Side-chain substitutions in a minibinder against a bacterial pyridoxamine 5'-phosphate oxidase domain protein

The site posed a problem of mixed chemistry: hydrophobic and aromatic side chains lay among charged groups and exposed backbone, so a binder had to cover nonpolar surface while still providing hydrogen-bond partners. The target was a bacterial pyridoxamine 5'-phosphate oxidase N-terminal domain-containing protein, and the binder was a helical protein of 89 residues.

Target sequence: MELSPEKIQSILEKEKLLFLGTTNGKYPDNSAVCFAYDENLHLYFGSYSDTLKCKNILQNPYVAVSVGTLQVHGIAKVVQYGSEEYKNKRSIYDKRFPQYASAFEKVNNELYEIFPLVFWNYNPSLGEMNRDELIIDLEYYKSISPYKFHKYDER

Starting binder sequence: SLYPTEDELRKVVRNYFKDLGLSEDNEDLLVAILKNFPASVVRELENMTIEGFLKYLMRYFRDSDSIVFFAKELLKKAREKGLAGRKGR

The predicted pose of the binder on its target:
């Protein structure tokens, strides 16, 4: 069933932690980050660029995300420091986490943006293993959706 | 319920950090962090010193640089107010 943007926003607003999965194709990493979001459902987090998650993103920008019951696949990119874009996107993040703003004074603490490709959310009203979804990138979705979830026989 | 509700967690956080004077933003983040612990840990919070709890957060989430940063900043504030070695209040 189609997952509404309004439902996604309600989940994102209620949660402060995003669980981020990254890989360089060989070595995976998973960690919690404090996240913000914008009206286009892009996600933001701050992180030191010398950490494994950030090294993984540099080599492979595809990331897997969970926020509460929400699952997201996306592409992560650093927001270019010193740009007008950076100033605007920092204001989104700093509004949600003013207590983290001083951490960006370190040059290697960068702002990352996650561009969503697909969202899934568990929907208990649809029974076991049924999920609402919002497809942002259809080509990406088609390449992974046959393998994302086990297909149960239903008679 | 076996697990505290968000409202119950917020009351626990407010009481535990009462003397430190948390902002609403810090309170919200602590509630979100505590949702990731077993209920038994949440129930034992008031038996820990503020420093002990914040160090526990840093160890538990040591791969999360944003949570570690937050815990370090809050610990610095608690030490500046002489509250770090006290059980929460």

All structures and effects were computed, by comparing predicted interfaces, and none was measured. Each step was compared with the baseline, the best design up to that point. Substitutions always refer to the binder, and because they were made in groups, their individual contributions could only be inferred.

Step 1 introduced L29→D and F69→L, and the predicted effect on binding was strongly unfavorable. In the baseline, binder L29 in helix 2 had rested against target C34, and F69 in helix 5 against target Y100 and A103. The variant could not be docked reliably, perhaps because it put a charge at one nonpolar contact and removed the ring from the other.

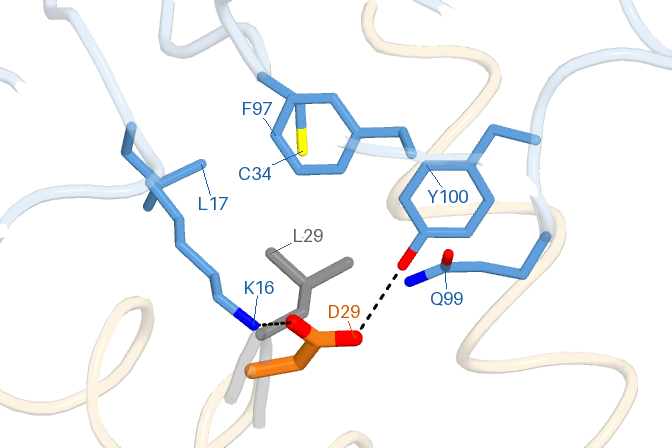
L29→D near target C34, F97 and Y100, with the old side chain in gray, the new one in orange and target residues in blue. These views use one predicted model apiece and draw its polar contacts as dashes; the text counts only contacts that most of the models share.

For D65→L and S66→M in step 2, the model indicated greatly impaired binding. At the start of helix 5, binder D65 had hydrogen-bonded to target S47 and the Y48 backbone and formed a salt bridge with target K53. Binder S66 had bonded to the target C34 backbone. Hydrophobic replacements were ill suited to these roles, and no dependable complex emerged.

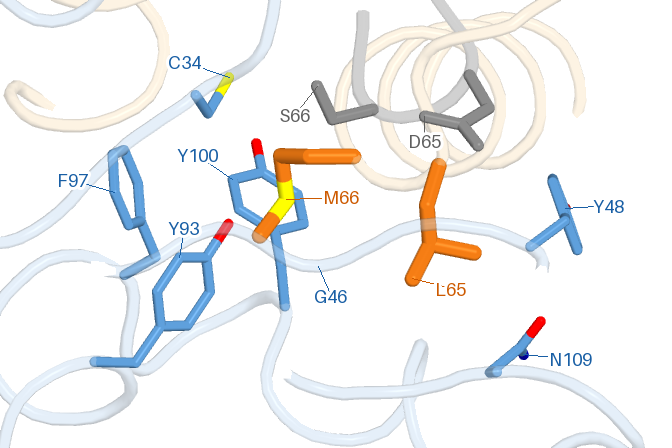
D65→L and S66→M near target C34, Y48 and Y100.

With D28→W and K35→Y in step 3, predicted binding deteriorated sharply. In helix 2, binder D28 had only grazed target K16, whereas K35 had formed a salt bridge with target E15. The binder's placement became uncertain, possibly through loss of that charge pair or the bulk of the new rings.

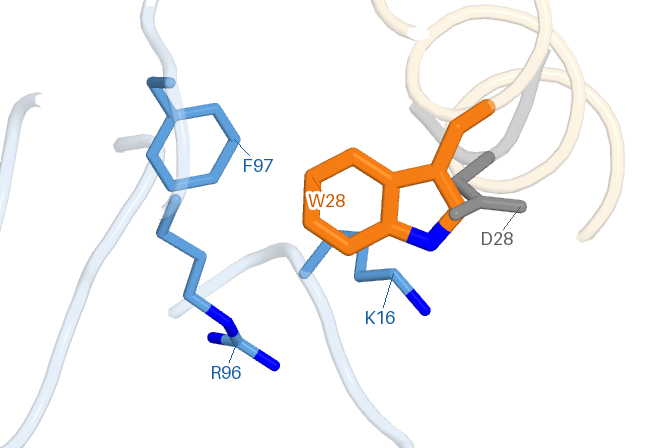
D28→W near target K16, R96 and F97.

Relative to the baseline, N26→D, S40→E and D65→F in step 4 were predicted to disfavor complex formation strongly. Binder N26 had hydrogen-bonded to target Q99, while S40 in helix 3 had no persistent partner. No reliable pose remained to inspect, but phenylalanine could not have reproduced the polar bonds of D65.

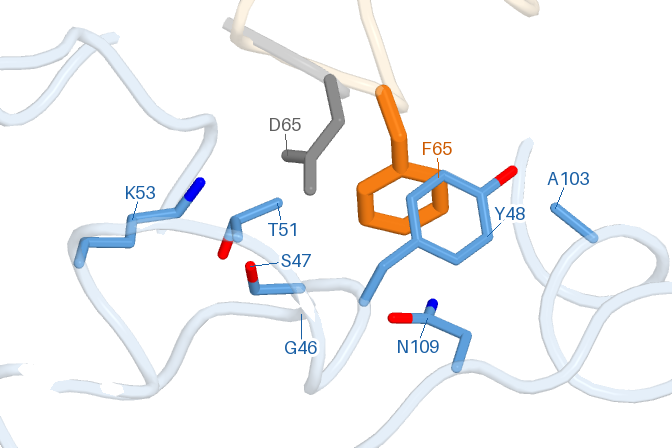
D65→F near target S47, Y48 and K53.

When A32→K, D65→M and I67→D were introduced in step 5, predicted affinity fell steeply. Binder A32 had lain against target K16, and I67 against target L17. The variant, whose orientation was unresolved, would have put like charges together and an acid beside a leucine, in addition to losing the D65 carboxylate.

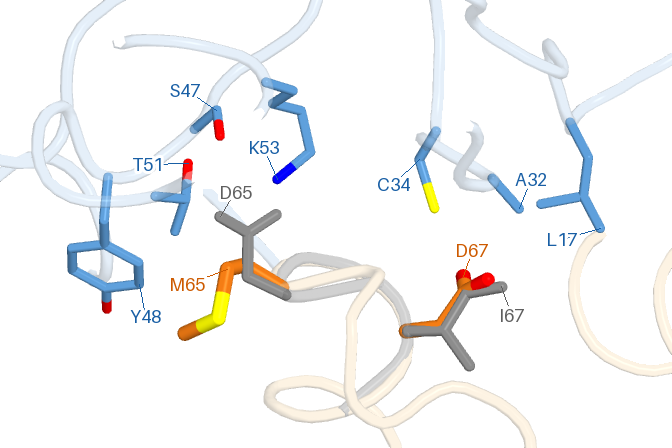
D65→M and I67→D, laid onto the earlier design's pose, near target L17, S47 and K53.

Step 6 combined L29→F, K35→E and N36→D, with a highly unfavorable predicted effect on binding. No trustworthy complex was obtained. Reversing the charge at binder position 35 probably turned attraction to target E15 into repulsion. Phenylalanine may also have crowded target C34, and the new aspartate replaced a residue that had brushed the nonpolar target L17 and F19.

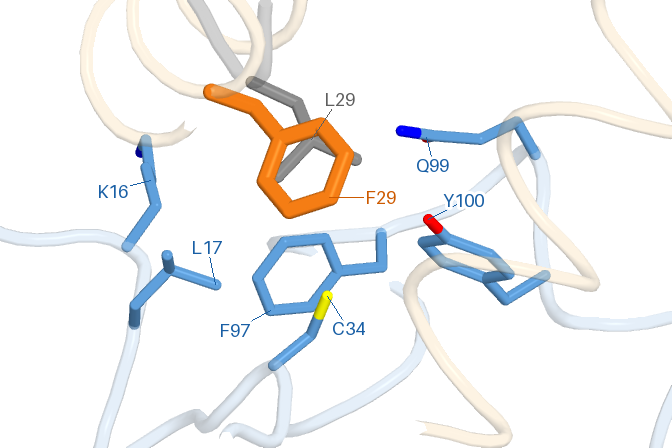
L29→F near target L17, C34 and Y100.

For F61→E and F69→M in step 7, modelled binding was severely impaired. Binder F61 in helix 4 had made marginal contact with target A32, and F69 had covered target Y100 and A103. The model found no settled arrangement. Flexible methionine may have substituted poorly for a flat ring, and glutamate may have disturbed packing around helix 4.

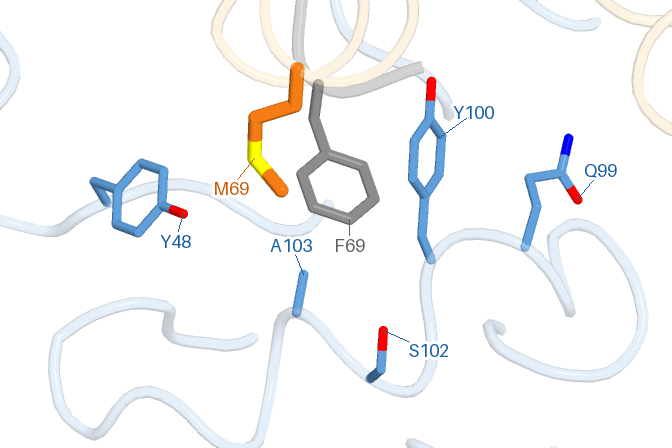
F69→M near target Y100 and A103.

With K35→Q, D65→V and F70→Y in step 8, computed binding worsened greatly. The salt bridges to target E15 and K53 both lost their charged binder partners, a plausible reason why docking became unreliable. Binder F70 had only skimmed target Q99, and the effect of the added hydroxyl could not be separated out.

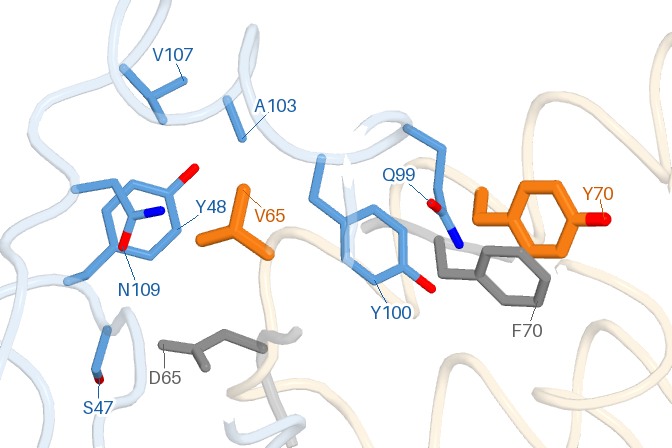
D65→V and F70→Y near target S47, Y48, Q99 and Y100.

Relative to the baseline, N26→S, V41→T and S66→D in step 9 were predicted to favor complex formation strongly. Binder D66 kept the serine's hydrogen bond to the target C34 backbone and its contact with target C34 and Y100, and also reached target V33. A short carboxylate plausibly suited this exposed backbone. S26 gave up the bond to target Q99, and T41 stayed clear of the target.

Elsewhere, the binder backbone gained hydrogen bonds from D25 to target Q99 and from D63 to target K53. Binder D65 gained contact with target T51, while S64 lost its packing against target A32. This variant became the baseline.

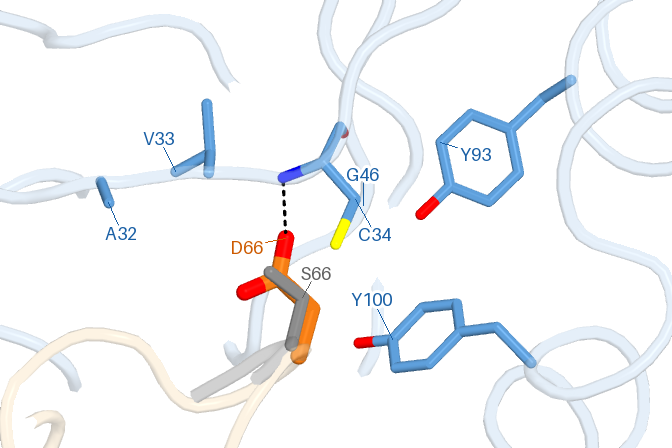
S66→D near target V33, C34 and Y100.

When P4→R and D25→E were introduced in step 10, predicted affinity rose. Binder R4, in a loop, had no lasting contact with the target. E25 in helix 2 lay against target P98 and bonded through its backbone to target Q99, as the aspartate had. The contacts did not explain the gain, and both substitutions were carried forward.

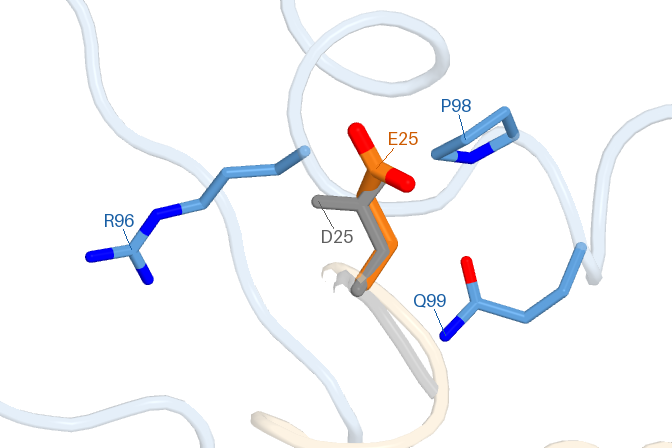
D25→E near target R96, P98 and Q99.

Step 11 introduced E25→D, L29→T and D63→N, and the predicted effect was strongly unfavorable. Binder T29 hydrogen-bonded to target Q99 but gave up the leucine's contact with target C34. Position 25 lost its backbone bond to target Q99, and D65 lost contact with target T51, although F70 reached target Y100. N63 kept the backbone bond to target K53. Since D25 had been tolerated earlier, the loss of leucine was the likelier cause.

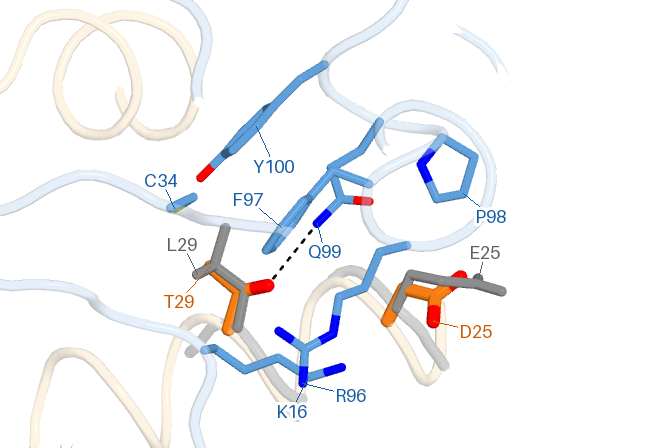
L29→T and E25→D near target C34, P98 and Q99.

For E25→Y, K35→F and F69→Y in step 12, the model indicated much weaker binding and gave no credible pose. The salt bridge to target E15 was again impossible. The tyrosines added bulk beside target P98 and a hydroxyl near target Y100 and A103, but neither could be judged separately.

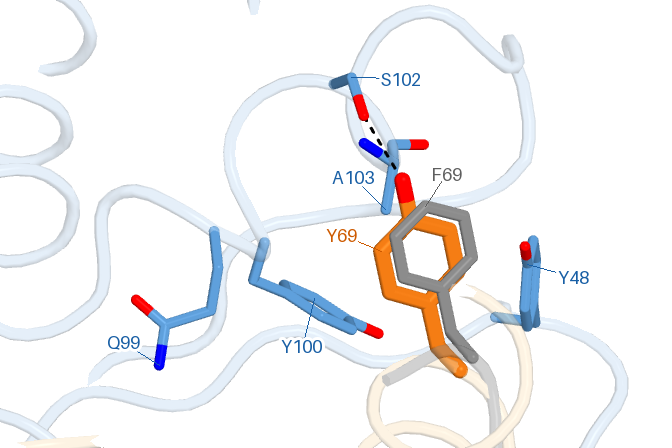
F69→Y near target Q99, Y100 and A103.

With E25→N, L57→I and F69→W in step 13, predicted binding improved over the baseline. Binder N25 kept the contacts with target P98 and Q99 and added a hydrogen bond to the target R96 backbone, consistent with an amide's ability to donate to a carbonyl. W69 presented a broader ring to target Y100 and A103, while I57 in helix 4 stayed outside the interface.

Target Y100 also gained contacts with binder L29 and F70 and a hydrogen bond with the D66 backbone, suggesting a closer fit around this tyrosine. All three substitutions entered the baseline.

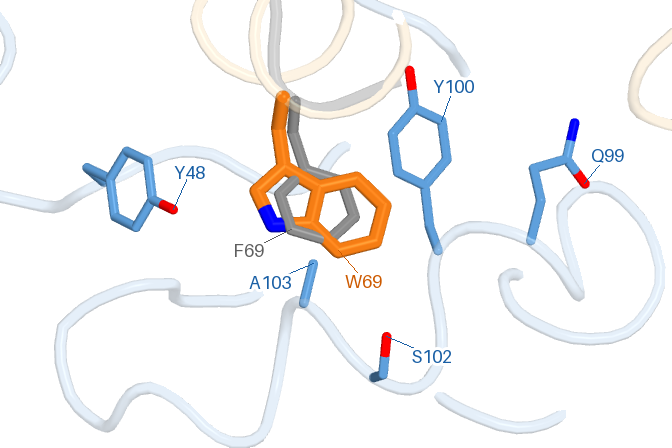
F69→W near target Y100, S102 and A103.

Relative to that baseline, F61→N and S64→D in step 14 were predicted to hinder complex formation severely. Binder F61 by then rested against target A32, and S64, in the loop before helix 5, hydrogen-bonded to that residue's backbone. The pose became indeterminate, perhaps because nonpolar cover was lost and another acid joined binder D63, D65 and D66.

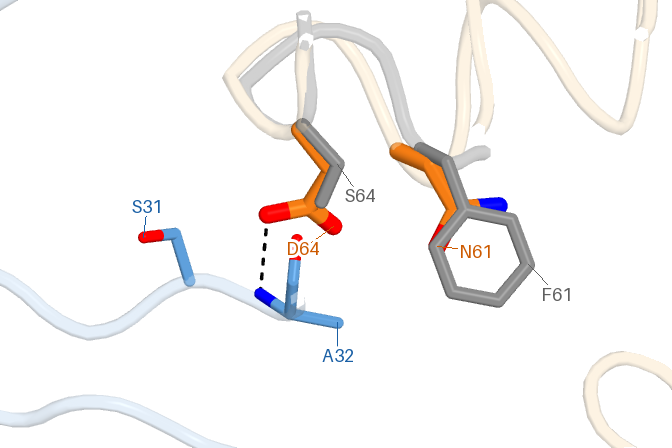
S64→D and F61→N near target S31 and A32.

When D65→G, D66→Q and W69→F were introduced in step 15, predicted affinity dropped sharply. Binder G65 retained only faint contact with target Y48, losing the aspartate's hydrogen bonds and salt bridge. Q66 reached target G46 but no longer bonded to target C34 or Y100. F69 kept the tryptophan's partners, so the lost polar bonds were the more probable cause.

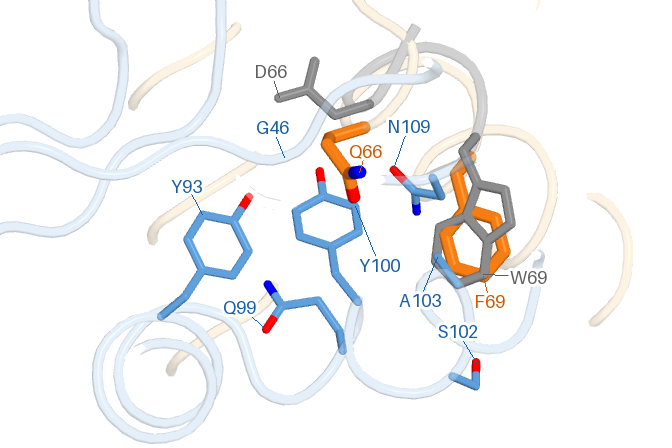
D66→Q and W69→F near target G46, Y100 and A103.

Step 16 combined N25→T and D66→T, with a strongly unfavorable predicted effect on binding. Binder T25 exchanged the bond to the target R96 backbone for a side-chain bond to target Q99. T66 kept its interactions with target Y100 but lost target C34 altogether. Because serine had reached that backbone, threonine's branching may have been the obstacle.

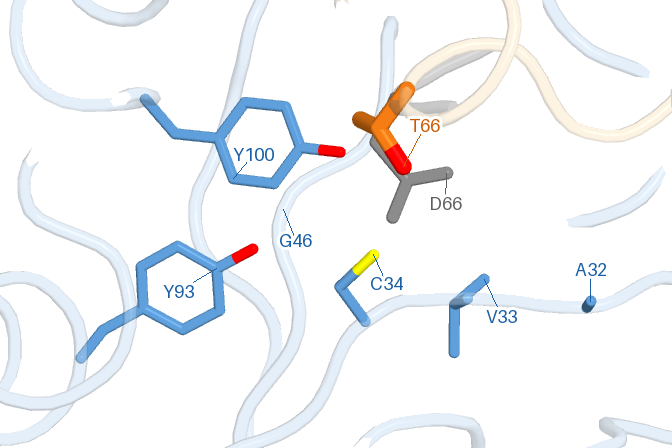
D66→T near target V33, C34 and Y100.

For R62→D and D66→E in step 17, modelled binding was greatly impaired. Binder position 62 lacked a stable target partner before and after. The longer E66 bonded to target Y93 and the G46 backbone instead of target C34 and Y100. Binder D63 reached target S31 and W69 reached target Q99, but the contacts of N25, L29 and D65 with target R96, Y100 and T51, respectively, disappeared. The extra methylene may have displaced the binder, although the charge reversal at 62 could also have contributed.

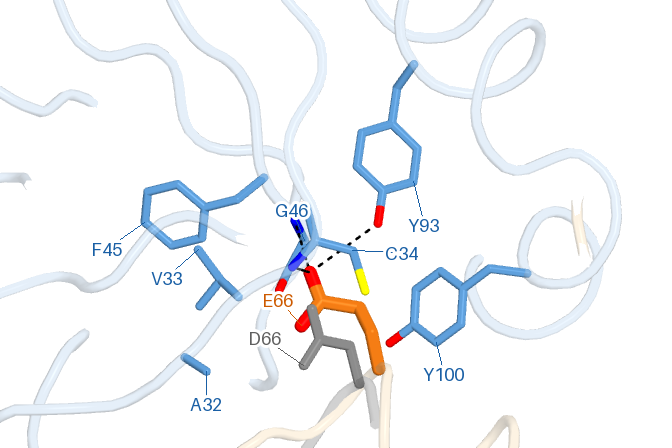
D66→E near target C34, G46 and Y93.

With L29→A, N36→K and F61→Y in step 18, predicted binding deteriorated steeply, and the binder could not be placed with confidence. Alanine was probably too short to span target C34 and Y100 as leucine had. Lysine also brought charge toward target L17 and F19, and tyrosine added a hydroxyl to the ring beside target A32.

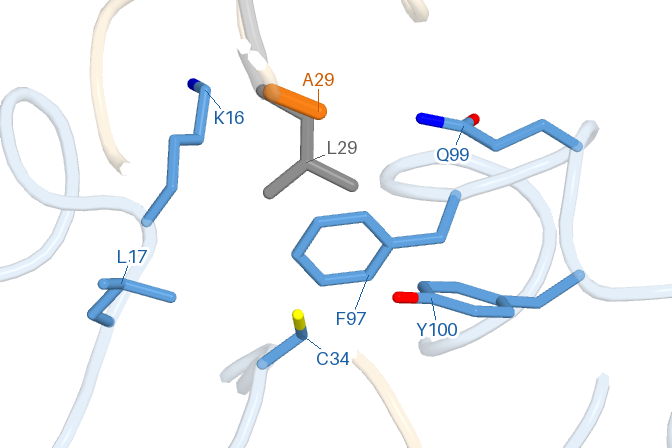
L29→A, laid onto the earlier design's pose, near target C34, F97 and Y100.

The best design overall was that of step 13, which had a confidently modelled interface and was predicted to bind far better than the start. It differed from the start by P4→R, D25→N, N26→S, V41→T, L57→I, S66→D and F69→W.

Final binder sequence: SLYRTEDELRKVVRNYFKDLGLSENSEDLLVAILKNFPASTVRELENMTIEGFLKYIMRYFRDSDDIVWFAKELLKKAREKGLAGRKGR

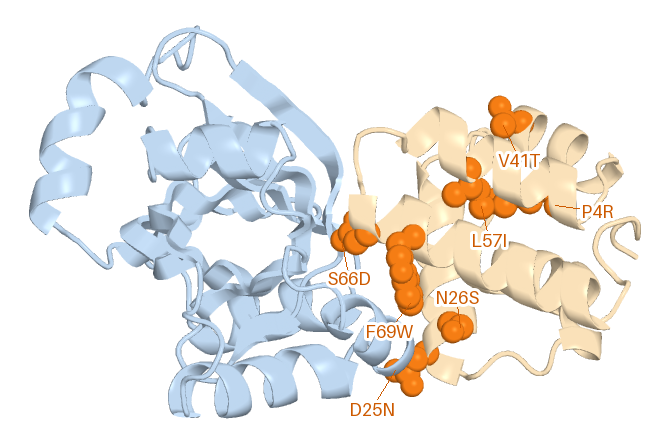
The final complex, with the target in pale blue, the binder in pale orange and side chains that differ from the start as orange spheres.

Taken together, the predictions favored a polar anchor at the start of helix 5, flanked by nonpolar contacts. The anchor comprised binder D65, facing target S47, Y48 and K53, and D66, short enough to bond to the target C34 backbone. Around target Y100, the favored binder residues were leucine at 29, a large aromatic at 69 and phenylalanine at 70. Binder F61 and S64 engaged target A32, I67 covered target L17, and the small binder A32 lay against target K16. At the edges, the predictions favored an amide at 25 for the target R96 backbone and lysine at 35 for target E15.

Every variant that replaced L29, K35, F61 or D65, or put a longer or branched side chain at 66, was predicted to bind far worse, though always in company with other substitutions. The predictions thus argued against removing the salt bridges, making the nonpolar contacts polar, or enlarging the anchor, even where doing so created new hydrogen bonds.